User: A glutamate sits next to a second glutamate on a helix of the Abi family protein from Photorhabdus, facing a nanobody's CDR3 loop. How do mutations in the nanobody affect this interface?

Target: MAHIPYSKSHRKPIDLIGDLEEKGLNFKDKVLAEHILSFISYYRFKIYLFQFMYQNEEGKKQFLDGVFFENGLDIYRFDESLRNYIFRIIFRLEIKFRSRLDHTIPNKLQDAVFST

Starting nanobody: QVQLQESGGGTVQPGGSLKLSCSAAPEYTSIIKVMGWFRQAPGQEREFVAGINLKNDFTYYADSVKGRFTISRDNAMNAVYLQMNSVKAEDTAVYYCAASEKTAVSDRERFYKYWGQGTQVTVSS

Co-folded model of the target and the binder:
């Protein structure tokens, strides 16, 4: 319990929104953003924001002009949808592979035994 | 010195309209990125009303004024306007213009470095 990896990084979603605004990120819907950040670890979500950041002349990371939280959220949603689709394809291929293996191996052994 | 100058305040009937204006002194034109409006009724905390990013025109409104108030700007003058329509008694307050060097249009007071003196808006019959 005391060694949970995110204990030192835990911050309320409203405080995270403030920190992101300090770096120049705009929000079209802060209620939605607060809700999303309550269910998704910021350290995982920030990957979808990283491409919109640059290092300024003072060495601090800031967001490019015209970037919104919702731009990162759109990328996150697309990535999740793609992962779910790929898992469904992999599951269907695994079923077909197992079905072909069951029919092929027993029939081949049976044919070999009764041939010649 | 006053860095922001507000105008257009006054008395308006319920359901009426009023337009507020705010301009920044010319020496601040290059550093101000966001301008907005806050308001404070007697005995209440100052609250955000609306804000606009001066580069890309992104606007953000408090829920209490969304659909009734419109914030806009004049590129040539580095000025912003607050068009107040369908005003209600609860809109009575001192309205403060505020400006920020940060690019986010925030509803938090701490993001705004420059403030006007305020202009009184009174909604009464």
């Amino acid at each position: 319990m005391a060694h949970i990896p995110y204990s030192k990084s835990h911050r309320k979603p409203i405080d995270l929104i403030g920190d992101l605004e300090e770096k120049g990120l705009n929000f079209k819907d802060k209620v939605l953003a607060e809700h999303i950040l309550s269910f998704i670890s910021y350290y995982r979500f920030k990957i979808y924001l990283f491409q919109f950041m640059y290092q300024n002349e003072e060495g601090k990371k800031q967001f490019l002009d015209g970037v919104f939280f919702e731009n990162g959220l759109d990328i996150y949603r697309f990535d999740e949808s793609l992962r779910n689709y790929i898992f469904r394809i992999i599951f269907r291929l695994e079923i077909k592979f197992r079905s072909r293996l069951d029919h092929t191996i027993p029939n081949k052994l049976q044919d070999a035994v009764f041939s010649t | 010195q006053v860095q922001l100058q507000e105008s257009g305040g006054g008395t308006v009937q319920p359901g009426g309209s009023l337009k507020l204006s705010c301009s920044a002194a010319p020496e601040y034109t290059s550093i101000i990125k966001v301008m907005g409006w806050f308001r404070q009724a007697p005995g209440q905390e100052r609250e955000f009303v609306a804000g606009i990013n001066l580069k890309n025109d992104f606007t953000y409104y408090a829920d209490s004024v969304k659909g009734r108030f419109t914030i806009s700007r004049d590129n040539a003058m580095n000025a912003v306007y607050l068009q107040m329509n369908s005003v209600k008694a609860e809109d009575t307050a001192v309205y403060y213009c505020a400006a920020s060097e940060k690019t986010a249009v925030s509803d938090r007071e701490r993001f705004y470095k420059y403030w006007g003196q305020g202009t009184q808006v009174t909604v009464s019959s």

Reply: All structures and binding outcomes here come from computation, not measurement. Numbering runs sequentially along each chain, with no antibody scheme. The nanobody's CDR3 meets the target's Glu21, Glu22 and nearby residues, while CDR2 reaches the target's Asn26, Lys28, Lys30, Asp65 and Phe68. Each mutant is compared with the template, the best design so far.

User: Classify the effect of tyrosine 60 to phenylalanine on binding as increased, decreased or unchanged.

Reply: Greatly decreased, as predicted. Tyr60 in CDR2 rests against the target's Lys30, but the mutant has no reliable docked position. Only a hydroxyl is removed, and the old contact doesn't explain so large a loss.

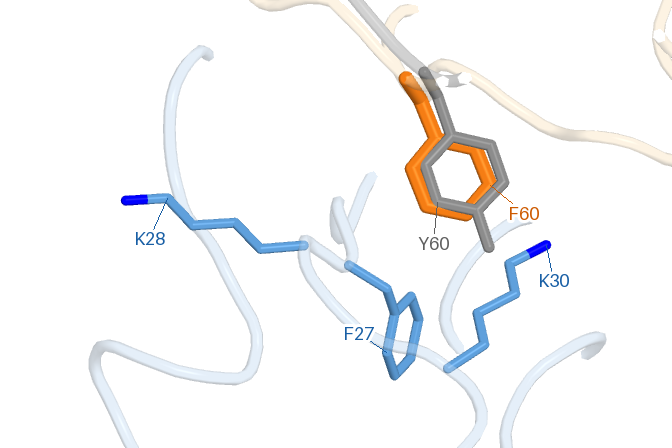
Tyrosine 60 to phenylalanine near target Phe27, Lys28 and Lys30, with the old side chain gray, the new one orange and target residues blue. Here and below, any dashes link polar atoms that lie close in one sampled model; the text counts only contacts that most of the models share.

User: What's the verdict on phenylalanine 58 to tryptophan?

Reply: Very unfavourable, with much weaker predicted binding. Phe58 in CDR2 lies against the target's Asn26, Lys28 and Phe68. With tryptophan, no convincing complex emerges, perhaps because the larger ring fits poorly there.

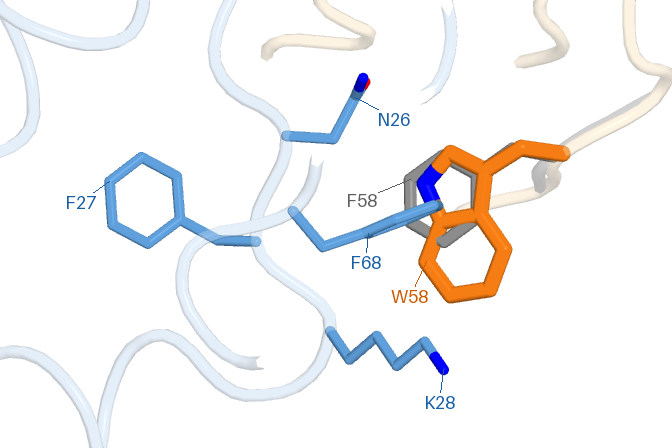
Phenylalanine 58 to tryptophan, with target Asn26, Phe27, Lys28 and Phe68.

User: Would threonine 59 to alanine tighten or loosen the grip on the target?

Reply: Tighten it, by prediction, and this mutant becomes the template. Neither side chain keeps steady contact with the target, so any benefit is presumably indirect, perhaps through the shape of CDR2.

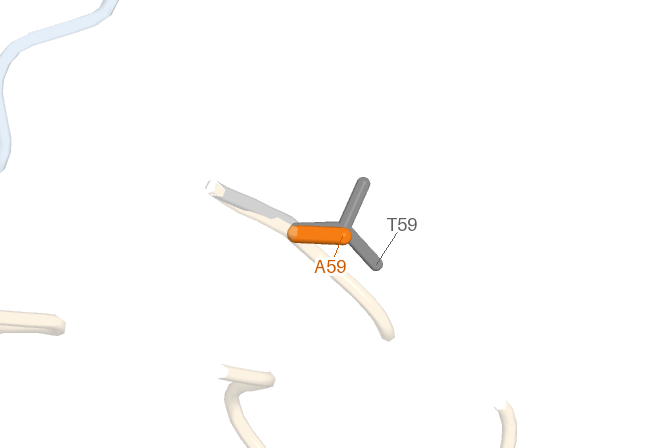
Threonine 59 to alanine, with no target residue close enough to draw.

User: How would you classify phenylalanine 58 to tyrosine?

Reply: Predicted binding is sharply decreased. The ring still meets the target's Asn26 and Phe68 and adds a hydrogen bond to the Phe27 backbone, but leaves Lys28. In this template, the new bond may not make up for the lost packing.

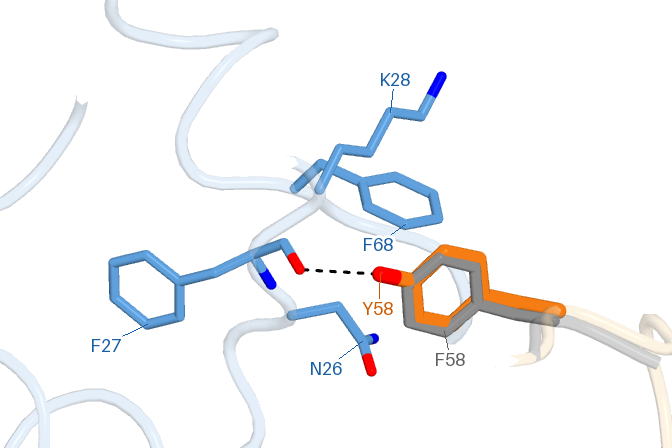
Phenylalanine 58 to tyrosine, with target Asn26, Phe27, Lys28 and Phe68.

User: What's the verdict on asparagine 56 to histidine, tyrosine 60 to glutamate and serine 106 to threonine together?

Reply: Unfavourable, with weaker modelled binding. Asn56 only grazes the target's Gly66, whereas histidine lies against Gly66 and Asp65 and hydrogen-bonds to the latter. Glu60 gives up the target's Lys30 and just brushes Phe27. Thr106 in CDR3 keeps serine's hydrogen bond to target Glu21. The nanobody's Lys55 also loses its salt bridge to target Asp65. No single mutation can be blamed.

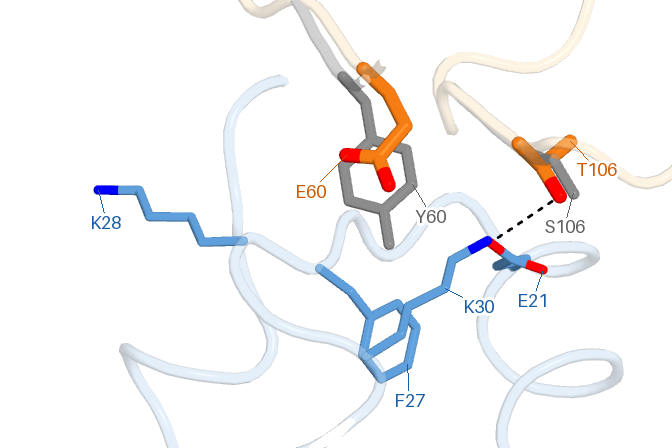
Serine 106 to threonine and tyrosine 60 to glutamate, with target Glu21, Phe27, Lys28 and Lys30.

User: Would phenylalanine 58 to isoleucine tighten or loosen the grip?

Reply: It is expected to loosen it greatly, and the mutant finds no dependable placement. In this template, a branched side chain may be unable to cover the target's Asn26, Lys28 and Phe68 as the flat ring does.

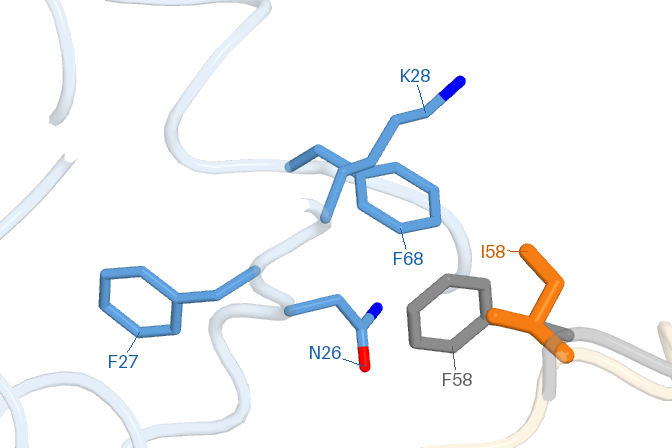
Phenylalanine 58 to isoleucine, with target Asn26, Phe27, Lys28 and Phe68.

User: Is binding increased, decreased or unchanged by lysine 102 to isoleucine?

Reply: Essentially unchanged in the prediction, so the template stays. Lys102 in CDR3 forms a salt bridge with the target's Glu22, while isoleucine only skims Glu21 and Glu22. The nanobody's Thr103 gains a hydrogen bond to the target's Gly24 backbone. The salt bridge seems dispensable.

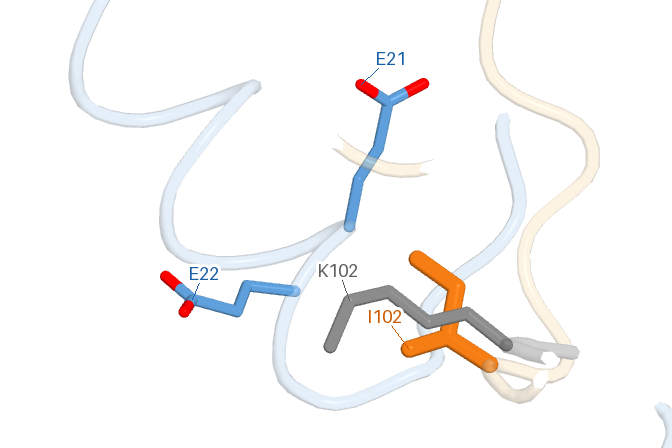
Lysine 102 to isoleucine, with target Glu21 and Glu22.

User: Your verdict on leucine 54 to proline, lysine 55 to arginine and lysine 102 to isoleucine?

Reply: Favourable: predicted binding improves, and all three enter the template. Position 54 has no lasting target contact before or after. Arg55 keeps lysine's salt bridge to target Asp65, which now also gains hydrogen bonds from the nanobody's Asn53 and Asn56 and packing from Thr103. The nanobody's positions 102 and 110 both lose salt bridges to target Glu22. Since Ile102 alone is neutral, the CDR2 pair may help organise the loop around Asp65, but neither is isolated.

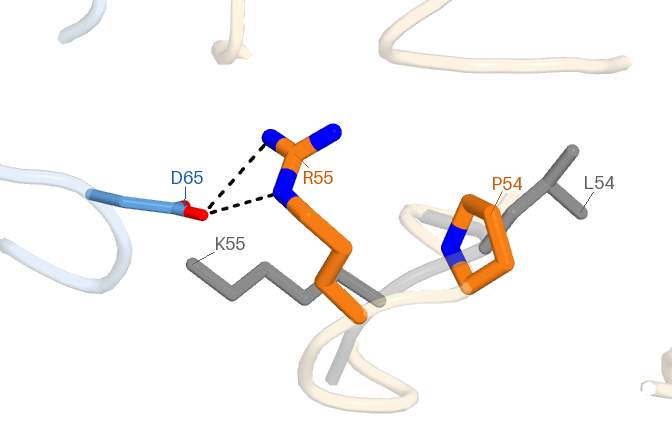
Lysine 55 to arginine and leucine 54 to proline, with target Asp65.

User: On this template, would phenylalanine 58 to tyrosine tighten or loosen the grip?

Reply: Neither, likely: the prediction hardly moves, and Phe58 stays. Both rings lie against the target's Asn26 and Phe68, though the nanobody's Asn56 loses its bond to target Asp65. Here Phe58 has no contact with target Lys28 to forfeit, which may explain why the same mutation is now tolerated.

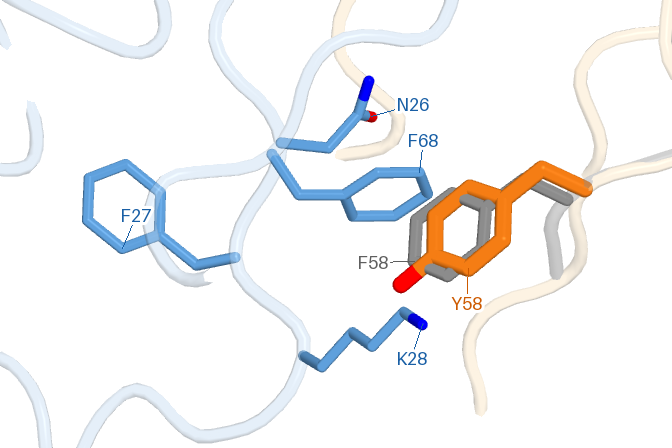
Phenylalanine 58 to tyrosine in the updated template, with target Asn26, Phe27, Lys28 and Phe68.

User: Classify aspartate 107 to glutamate.

Reply: Computed binding is about unchanged, and the mutation isn't kept. Either acid in this CDR3 position forms a salt bridge with the target's Lys30 while sitting near the like charge of Glu21. The longer glutamate adds packing against Lys30, but the balance of charges is the same.

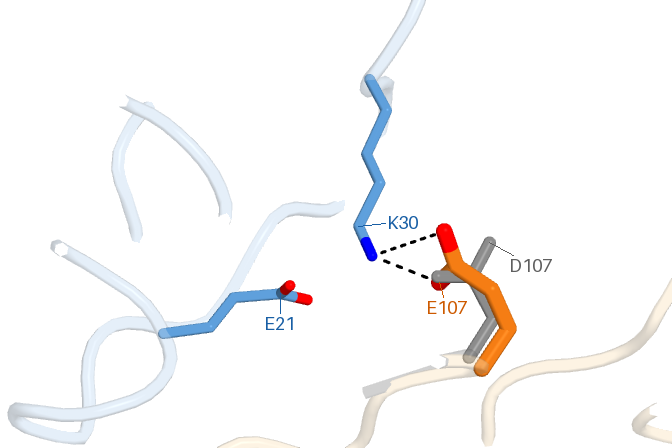
Aspartate 107 to glutamate, with target Glu21 and Lys30.

User: What's the verdict on alanine 104 to tyrosine, valine 105 to threonine and arginine 108 to glutamine?

Reply: Strongly unfavourable for predicted binding, with no trustworthy complex. In the template's CDR3, Ala104 nestles against the target's Glu21 and Gly24, and the Val105 backbone hydrogen-bonds to target Asn26. Arg108 bonds to the target's Ile14 backbone, rests on Gly18 and forms a salt bridge with Glu21. Crowding at 104 or losing the arginine could each be costly, but the effects can't be separated.

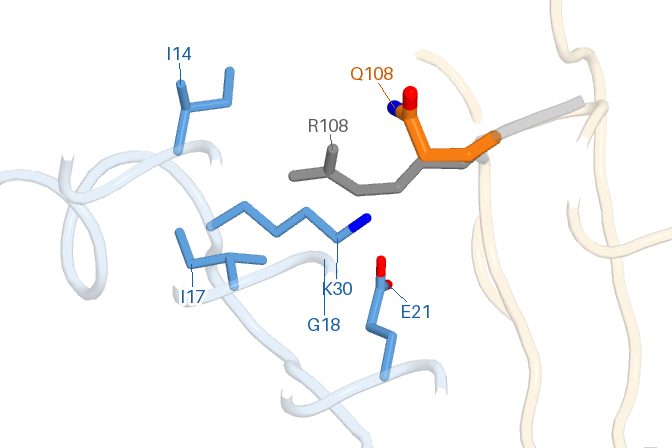
Arginine 108 to glutamine, laid onto the template's pose, with target Ile14, Ile17, Gly18, Glu21 and Lys30.

User: Would serine 106 to valine tighten or loosen the grip?

Reply: Loosen it severely, the prediction says. Ser106 touches and hydrogen-bonds to the target's Glu21, and with valine the docking becomes uncertain. Threonine, similarly branched, keeps that bond in the earlier combination, so the missing hydroxyl is a likelier cause than bulk.

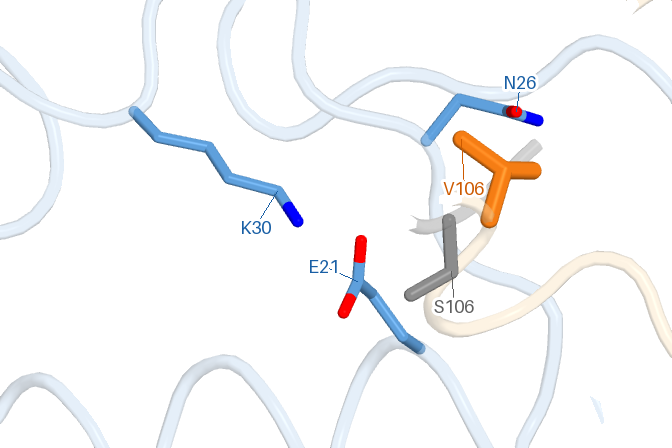
Serine 106 to valine, laid onto the template's pose, with target Glu21, Asn26 and Lys30.

User: Classify phenylalanine 58 to isoleucine, isoleucine 102 to lysine and phenylalanine 111 to leucine together.

Reply: Roughly unchanged as modelled, so the template stands. Ile58 keeps the target's Phe68 and trades Asn26 for Gly66. Lys102 restores its salt bridge to target Glu22, and Leu111 in CDR3 covers target Glu21 and Glu22 as phenylalanine does. The nanobody's Arg108 loses its bond to target Ile14, while Ser106 gains one to target Lys30. A ring at 58 thus seems optional in this setting, although the other mutations may compensate.

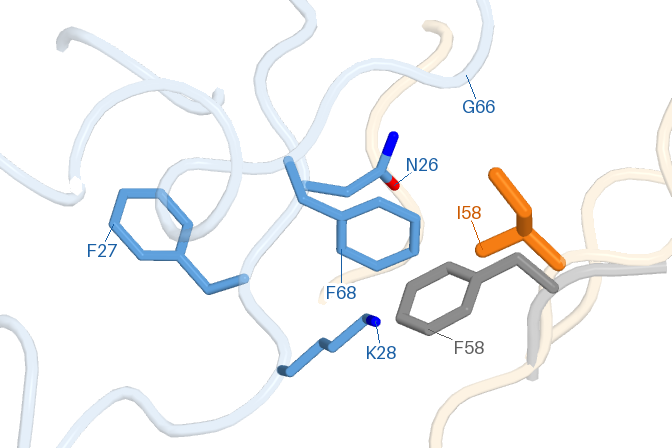
Phenylalanine 58 to isoleucine, with target Asn26, Phe27, Lys28, Gly66 and Phe68.

User: And the verdict on glutamate 109 to glycine?

Reply: Favourable: binding is predicted to improve, and Gly109 joins the template. Neither residue holds a steady target contact, and the nanobody's Asn56 loses its bond to target Asp65, so contacts don't explain the gain. Glycine may ease a bend in CDR3, or shedding a negative charge may suit this acidic site.

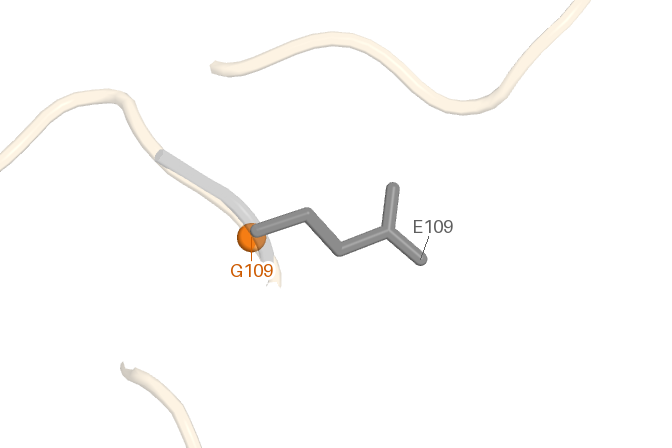
Glutamate 109 to glycine, with no target residue near enough to show.

User: Would alanine 104 to tyrosine, aspartate 107 to leucine and arginine 108 to serine tighten or loosen the grip?

Reply: Loosen it greatly, by prediction, leaving no credible binding position. Tyrosine puts bulk where alanine fits against the target's Glu21 and Gly24. Leucine cannot form aspartate's salt bridge to target Lys30, nor serine arginine's to Glu21. Both mutants that enlarge 104 also replace Arg108, so the cause remains unresolved.

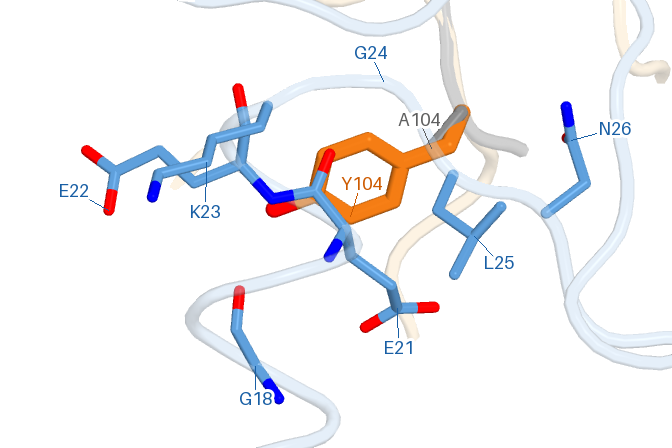
Alanine 104 to tyrosine, laid onto the template's pose, with target residues including Glu21, Gly24 and Asn26.

User: Classify threonine 103 to valine.

Reply: Heavily decreased predicted binding. Thr103 in CDR3 lies against the target's Asp65. Valine keeps that contact and adds Gly24, and the nanobody's Arg110 regains its salt bridge to target Glu22, so the contacts don't account for the loss. Possibly a hydroxyl suits these polar surroundings better than a methyl.

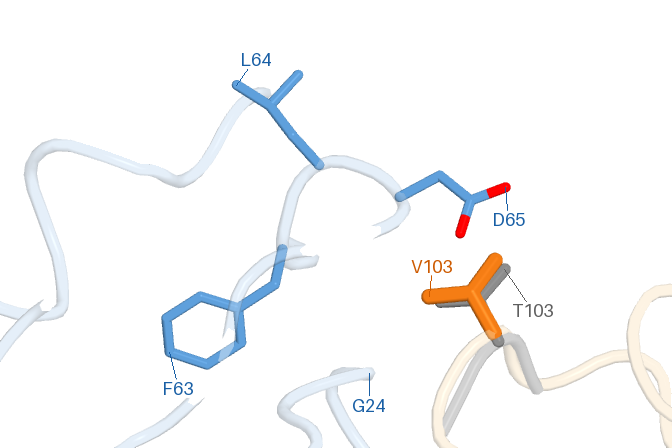
Threonine 103 to valine, with target Gly24, Phe63, Leu64 and Asp65.

User: Which design is best overall?

Reply: The template carrying leucine 54 to proline, lysine 55 to arginine, threonine 59 to alanine, lysine 102 to isoleucine and glutamate 109 to glycine. Its predicted binding is far better than the starting nanobody's, and its interface is modelled with confidence.

Final nanobody: QVQLQESGGGTVQPGGSLKLSCSAAPEYTSIIKVMGWFRQAPGQEREFVAGINPRNDFAYYADSVKGRFTISRDNAMNAVYLQMNSVKAEDTAVYYCAASEITAVSDRGRFYKYWGQGTQVTVSS

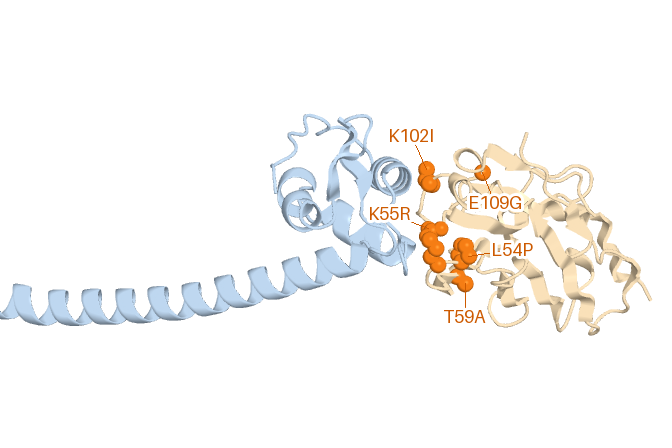
The whole final complex, with the target pale blue, the nanobody pale orange and side chains that differ from the start as orange spheres.

User: What does this target want from a binder?

Reply: Around the target's Glu21, the predictions favor a hydroxyl at nanobody position 106, with a small Ala104, a positive Arg108 and a hydrophobic residue at 111, though those three are never varied alone. They favor an acid at 107 for target Lys30, with the Val105 backbone bonding to target Asn26. At the target's Asp65, they favor Arg55, Asn53 and Thr103. Phenylalanine is the safest choice at 58, against target Phe68, and tyrosine at 60. Salt bridges to target Glu22 appear optional, while alanine at 59 and glycine at 109 seem to help without steady contact.

They disfavor valine at 103 or 106, tryptophan at 58, phenylalanine at 60, and enlarging 104 while removing Arg108.